# Designing a minibinder against an archaeal ribosomal-protein-alanine N-acetyltransferase

Our target was ribosomal-protein-alanine N-acetyltransferase from a Thermoproteota archaeon.

Target sequence: MPRVRRGRREDLEDIVRLELECFTSPYPPAFISYMLKSSTHTLLVCEVSGVTVGYAAGRIEGSRGHLLSICVSKRHRRRGLGRMLLKAMEEELKKKGAEEVYLEVREDNHAALSLYASAGYRQAGRIPWYYEDGCPAIVMRKSLKRMQAEPPQPPQADRLPPHLA

Starting minibinder: MPEERNERLISEMMLLLFRIFKAAKFLNRLIRKLVRLYEEGKDDSEEFKKAREQYKEAMKVLAEVEAEFKETKREFLKNNGREELF

Every structure and binding effect you will meet here was computed, not measured.

## 1. E7W

We began with E7W, in the binder's first helix. The starting design could not be placed reliably on the target, so E7 had no known partners. The variant ranked worse and was dropped. Its placement was also uncertain, leaving no contacts to explain why.

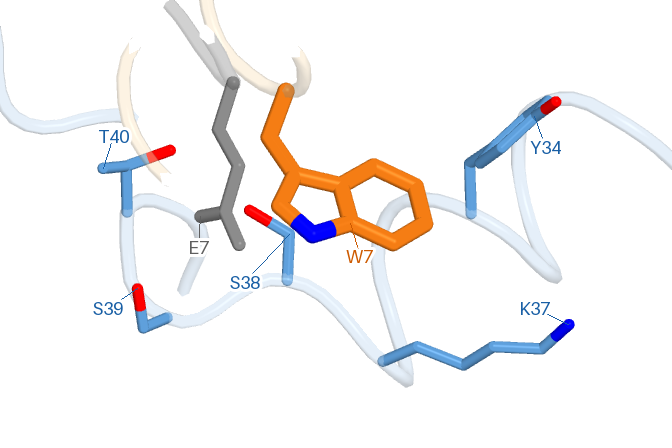
E7W near target Y34, S38, S39 and T40, with the old side chain gray, the new one orange and target residues blue. These views use one predicted model apiece and draw its polar contacts as dashes; only those that persist from model to model count as bonds in the text.

## 2. R8K

Next door, R8K exchanged one positive side chain for another, again with no known contacts to go on. Predicted binding was weaker, and we kept the starting design. This variant had no dependable pose either, so the cause stayed open.

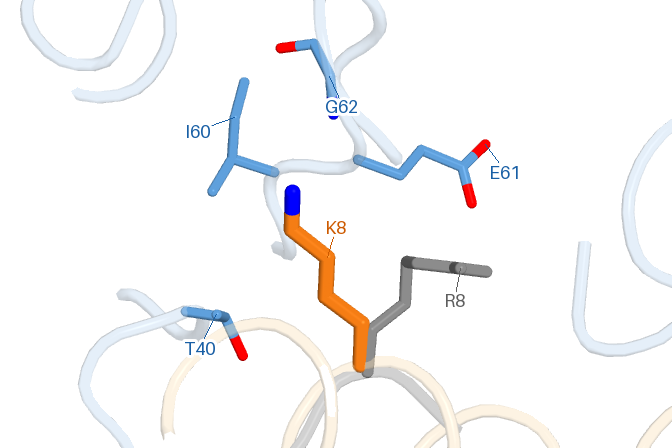
R8K with target T40, I60, E61 and G62.

## 3. F18H

Further along that helix, F18H replaced a phenylalanine whose partners were likewise unknown. The modelled interface improved greatly, and this became the current lead. The binder now had a defined pose, with H18 resting against target S25 and Y27 and hydrogen bonding to the S25 backbone. Histidine offers a flat ring with polar nitrogens, which probably let it anchor to this loop as phenylalanine could not.

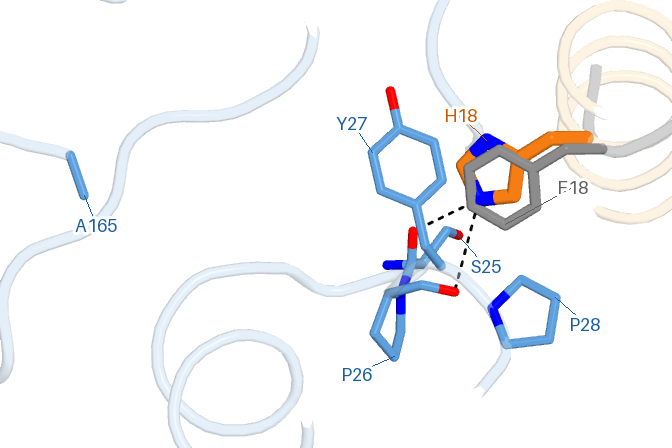
F18H beside target S25, P26, Y27 and P28.

## 4. E4Q

Near the binder's N-terminus, E4 lay against target T40, and E4Q removed its charge. The ranking hardly moved, so the current lead stood. Glutamine made the same contact, suggesting that the charge mattered little.

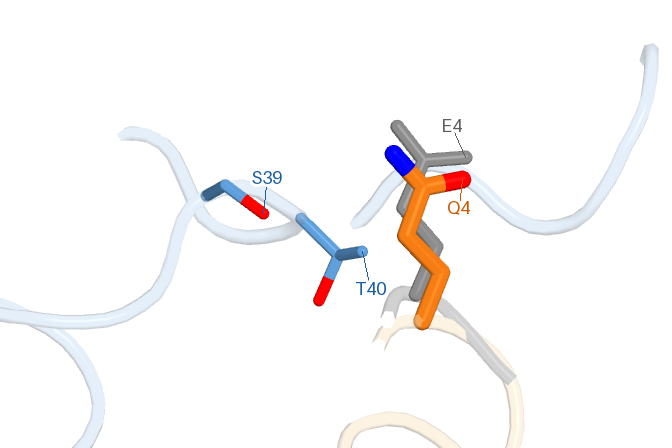
E4Q with target S39 and T40.

## 5. E7K + R19H

Now take a pair, E7K + R19H. Binder E7 hydrogen bonded to target S38 and S39 and to the backbone of S39 and T40, while binder R19 leaned on target Y130. Predicted binding was far weaker, and we kept neither substitution. The pose became unreliable. Lysine cannot accept hydrogen bonds as a carboxylate does, which makes it a plausible culprit, but this trial could not separate the two changes.

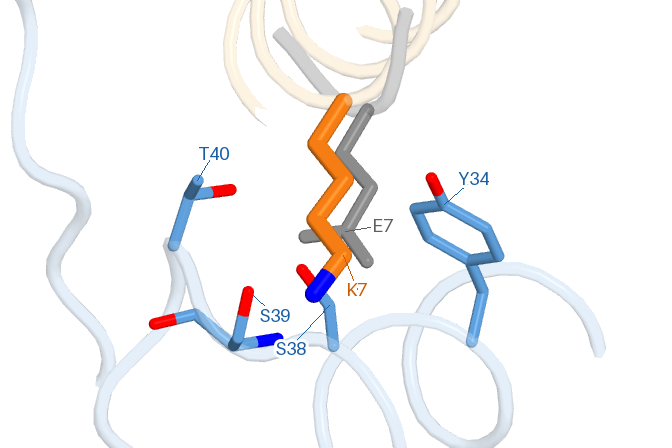
E7K, laid onto the earlier design's pose, with target Y34, S38, S39 and T40.

## 6. F26R

Binder F26, still in the first helix, nestled against the target loop residues W129, E132, D133 and G134. With F26R, the modelled interface deteriorated sharply, and the variant was discarded. You might have expected arginine to suit those acidic neighbors, yet the binder no longer settled convincingly. The loop probably favors a flat, nonpolar ring against its tryptophan and backbone.

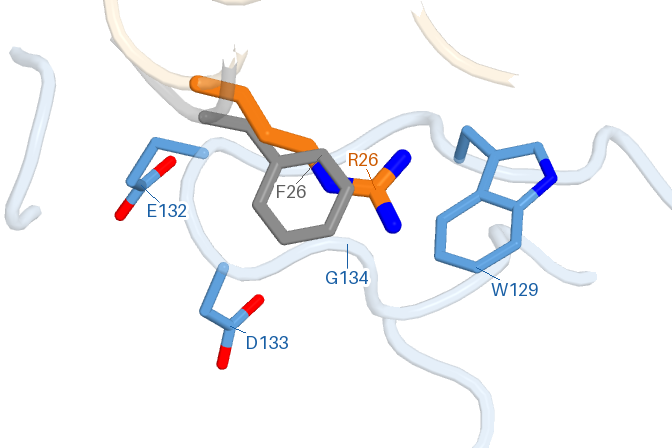
F26R, laid onto the earlier design's pose, with target W129, E132, D133 and G134.

## 7. H18Y

H18Y changed the binder ring that touched target S25 and Y27 and bonded to the S25 backbone. It ranked far worse, so histidine stayed. As with phenylalanine, no trustworthy pose emerged. Tyrosine can donate a hydrogen bond, but from the tip of a longer side chain, so the site seemed to need histidine's particular size and geometry.

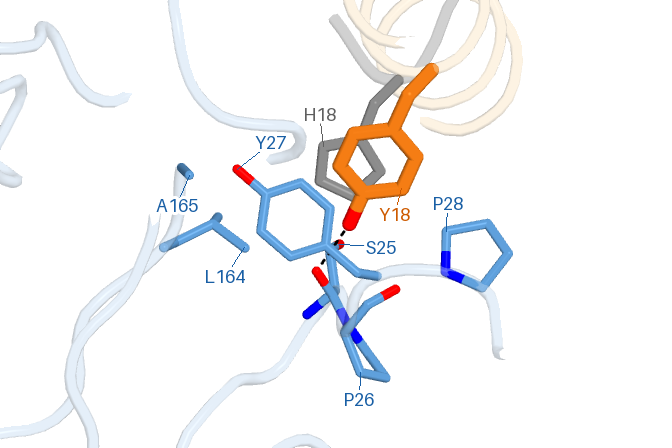
H18Y beside target S25, P26, Y27 and P28.

## 8. Q54M

Over in the binder's second helix, Q54 touched target W129, and Q54M made that side chain nonpolar. Predicted binding was essentially unchanged, and we retained glutamine. Methionine met the same tryptophan, apparently gaining nothing from being more hydrophobic.

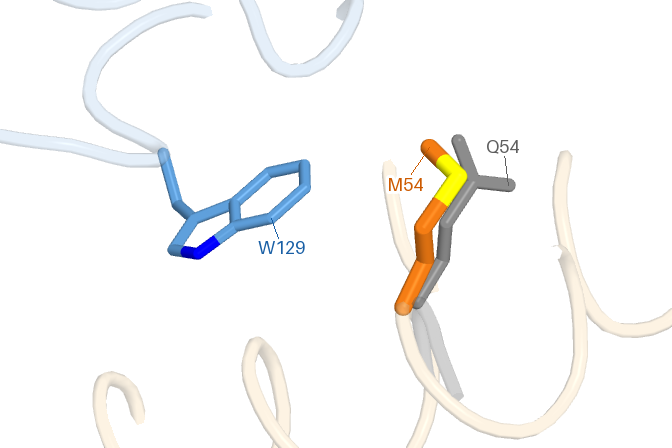
Q54M with target W129.

## 9. M14F

Back in the first helix, M14F replaced a methionine that contacted target F31. The substitution was predicted to strengthen binding and joined the current lead. F14 kept that contact and also reached target A30 and Y34. A broad, rigid ring likely covered this hydrophobic helical face more fully than a slender chain did.

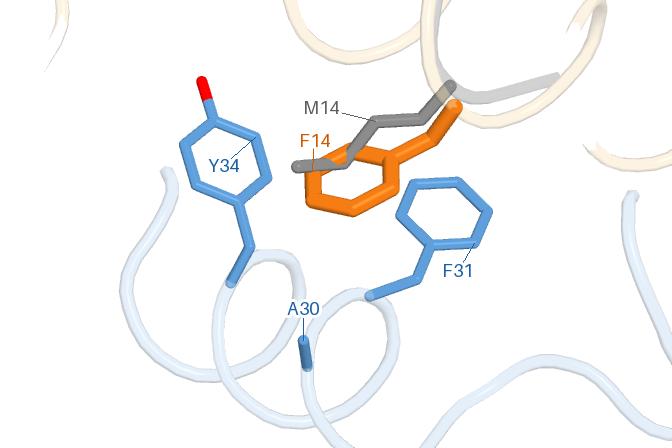
M14F with target A30, F31 and Y34.

## 10. R8L + E12D

Both substitutions in R8L + E12D faced the target's strands. Binder R8 only grazed target R59, while binder E12 formed a salt bridge with it. Together they ranked better, and both were carried forward. L8 sat against target R59 and E61, and the shorter D12 preserved the salt bridge. Removing a positive charge beside R59 may have helped, as may the added packing or the shorter acid, but neither substitution was tested alone.

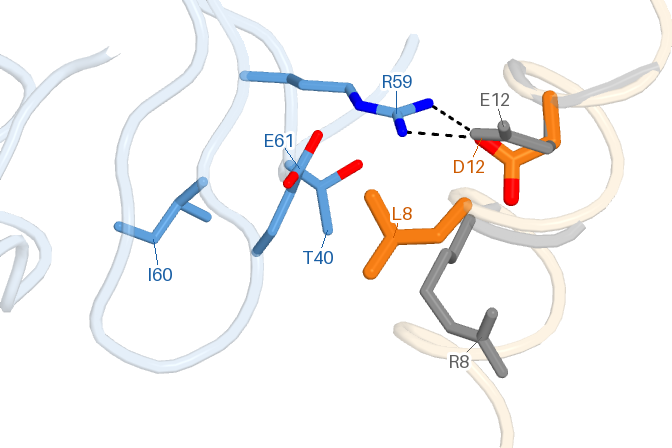
R8L + E12D with target T40, R59, I60 and E61.

## 11. F76Y

F76Y added a hydroxyl to a residue of the binder's second helix that had no persistent partner on the target. The modelled interface held level, and the current lead stayed. Tyrosine found no lasting contact either, which probably explains the indifference.

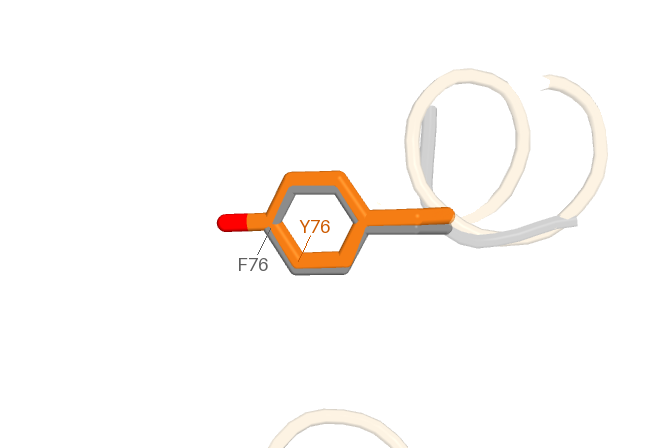
F76Y, with no target residue close enough to draw.

## 12. E4A

E4A cut the binder side chain resting on target T40 down to a methyl group. It ranked about the same and was not adopted. Alanine only brushed T40, so that contact appeared to contribute little.

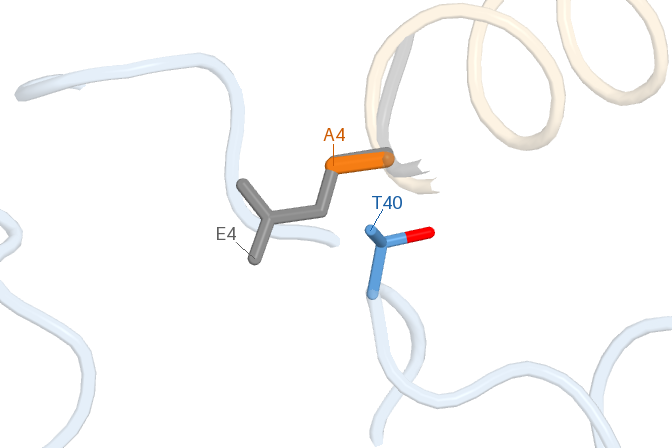
E4A with target T40.

## 13. E68Q

In the binder's second helix, E68Q neutralized a glutamate that made no regular contact with the target. Predicted binding showed no real change, so we kept E68. Glutamine also stayed clear, and the charge there seemed unimportant.

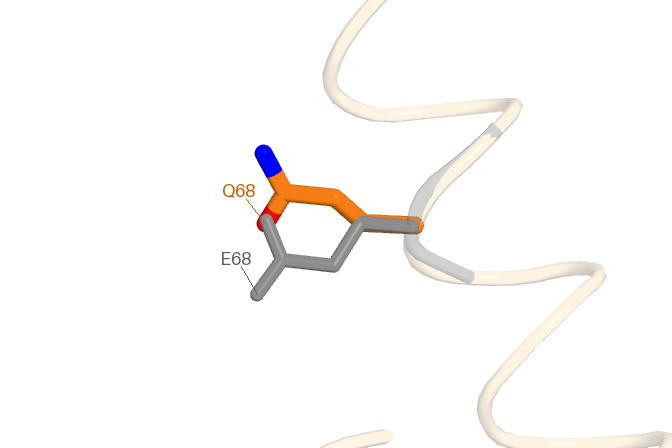
E68Q, with no target residue near enough to show.

## 14. E4N

E4N put a shorter, neutral amide where binder E4 met target T40. The variant ranked level with the current lead, which we retained. Asparagine still touched T40. Taken with glutamine and alanine, this suggested a position tolerant of both shortening and loss of charge.

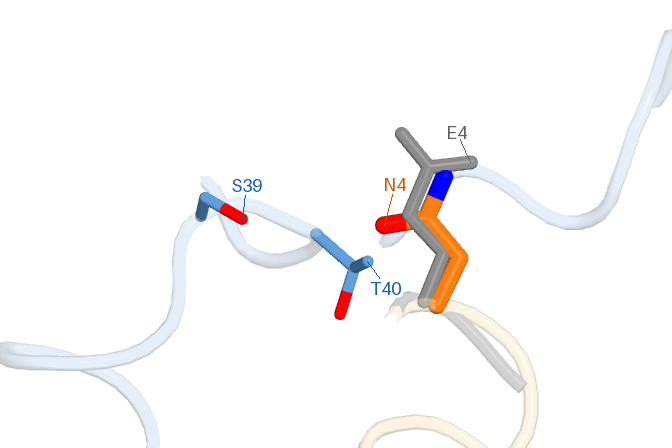
E4N with target S39 and T40.

## 15. F14L

Binder F14 spanned target A30, F31 and Y34, and F14L swapped its ring for a branched aliphatic chain. This was predicted to weaken binding, so phenylalanine remained. Leucine reached only F31, just as methionine had. Hydrophobicity alone apparently fell short without the ring's breadth.

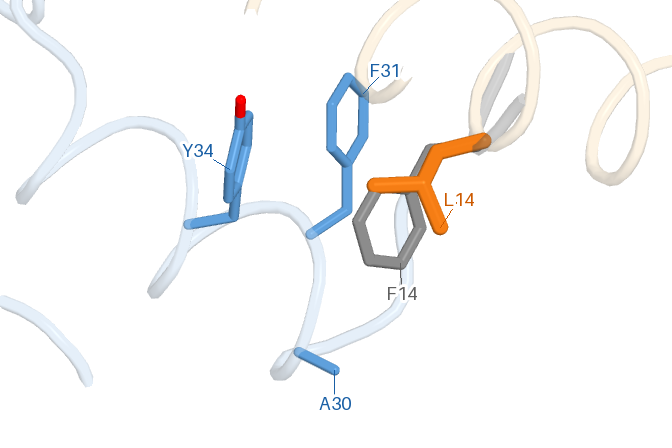
F14L with target A30, F31 and Y34.

## 16. E4A + R19Q

In E4A + R19Q, the outgoing binder residues touched target T40 and Y130, respectively. The modelled interface neither improved nor deteriorated appreciably, and the pair was left out. A4 skimmed T40, while Q19 maintained the contact with Y130. Since E4A alone had been neutral, position 19 seemed not to need its charge. That pointed further toward E7K as the trouble in trial 5, although histidine at 19 was never tested alone.

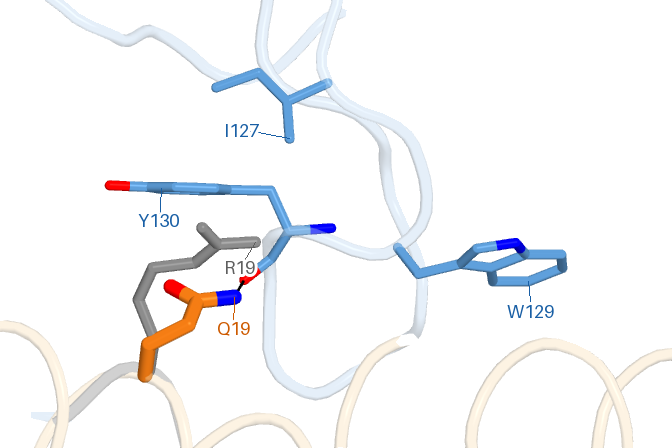
R19Q with target I127, W129 and Y130.

## The resulting design

The best design carried R8L + E12D + M14F + F18H. It ranked far better than the start and had a confidently predicted interface.

Final sequence: MPEERNELLISDMFLLLHRIFKAAKFLNRLIRKLVRLYEEGKDDSEEFKKAREQYKEAMKVLAEVEAEFKETKREFLKNNGREELF

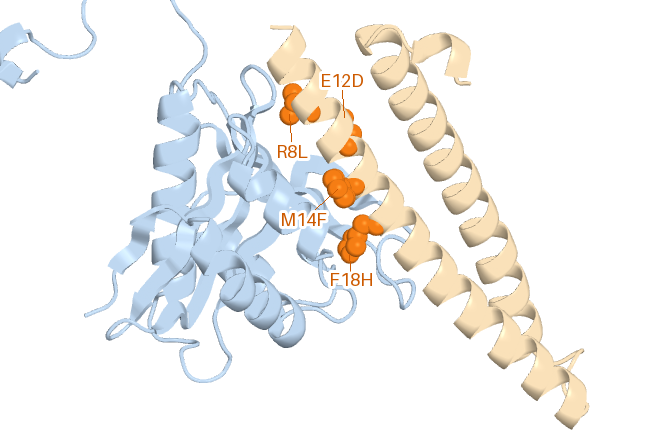
The whole final complex, with the target pale blue, the binder pale orange and side chains that differ from the start as orange spheres.

## What this target wants

So what do the predictions favor? The binder's first helix carried most of the interface. Position 18 favored histidine, bonded to the target's S25 backbone, and position 14 favored an aromatic ring across target A30, F31 and Y34. Position 26 favored phenylalanine against the target's W129 loop, and position 7 a glutamate hydrogen bonding to target S38, S39 and T40. Around target R59, the preferred pairing was leucine at 8 with aspartate at 12.

Other modelled contacts went untested, including binder S11 with target H41 and R59, binder L15 with target Y27, F31 and L68, and binder E57 and V61 with target W129. Binder positions 4, 54, 68 and 76 tolerated the substitutions tried, and 19 accepted glutamine.

The predictions argue against phenylalanine or tyrosine at 18, methionine or leucine at 14, and arginine at 26. With less certainty about the cause, they also disfavor tryptophan at 7 and lysine at 7 or 8.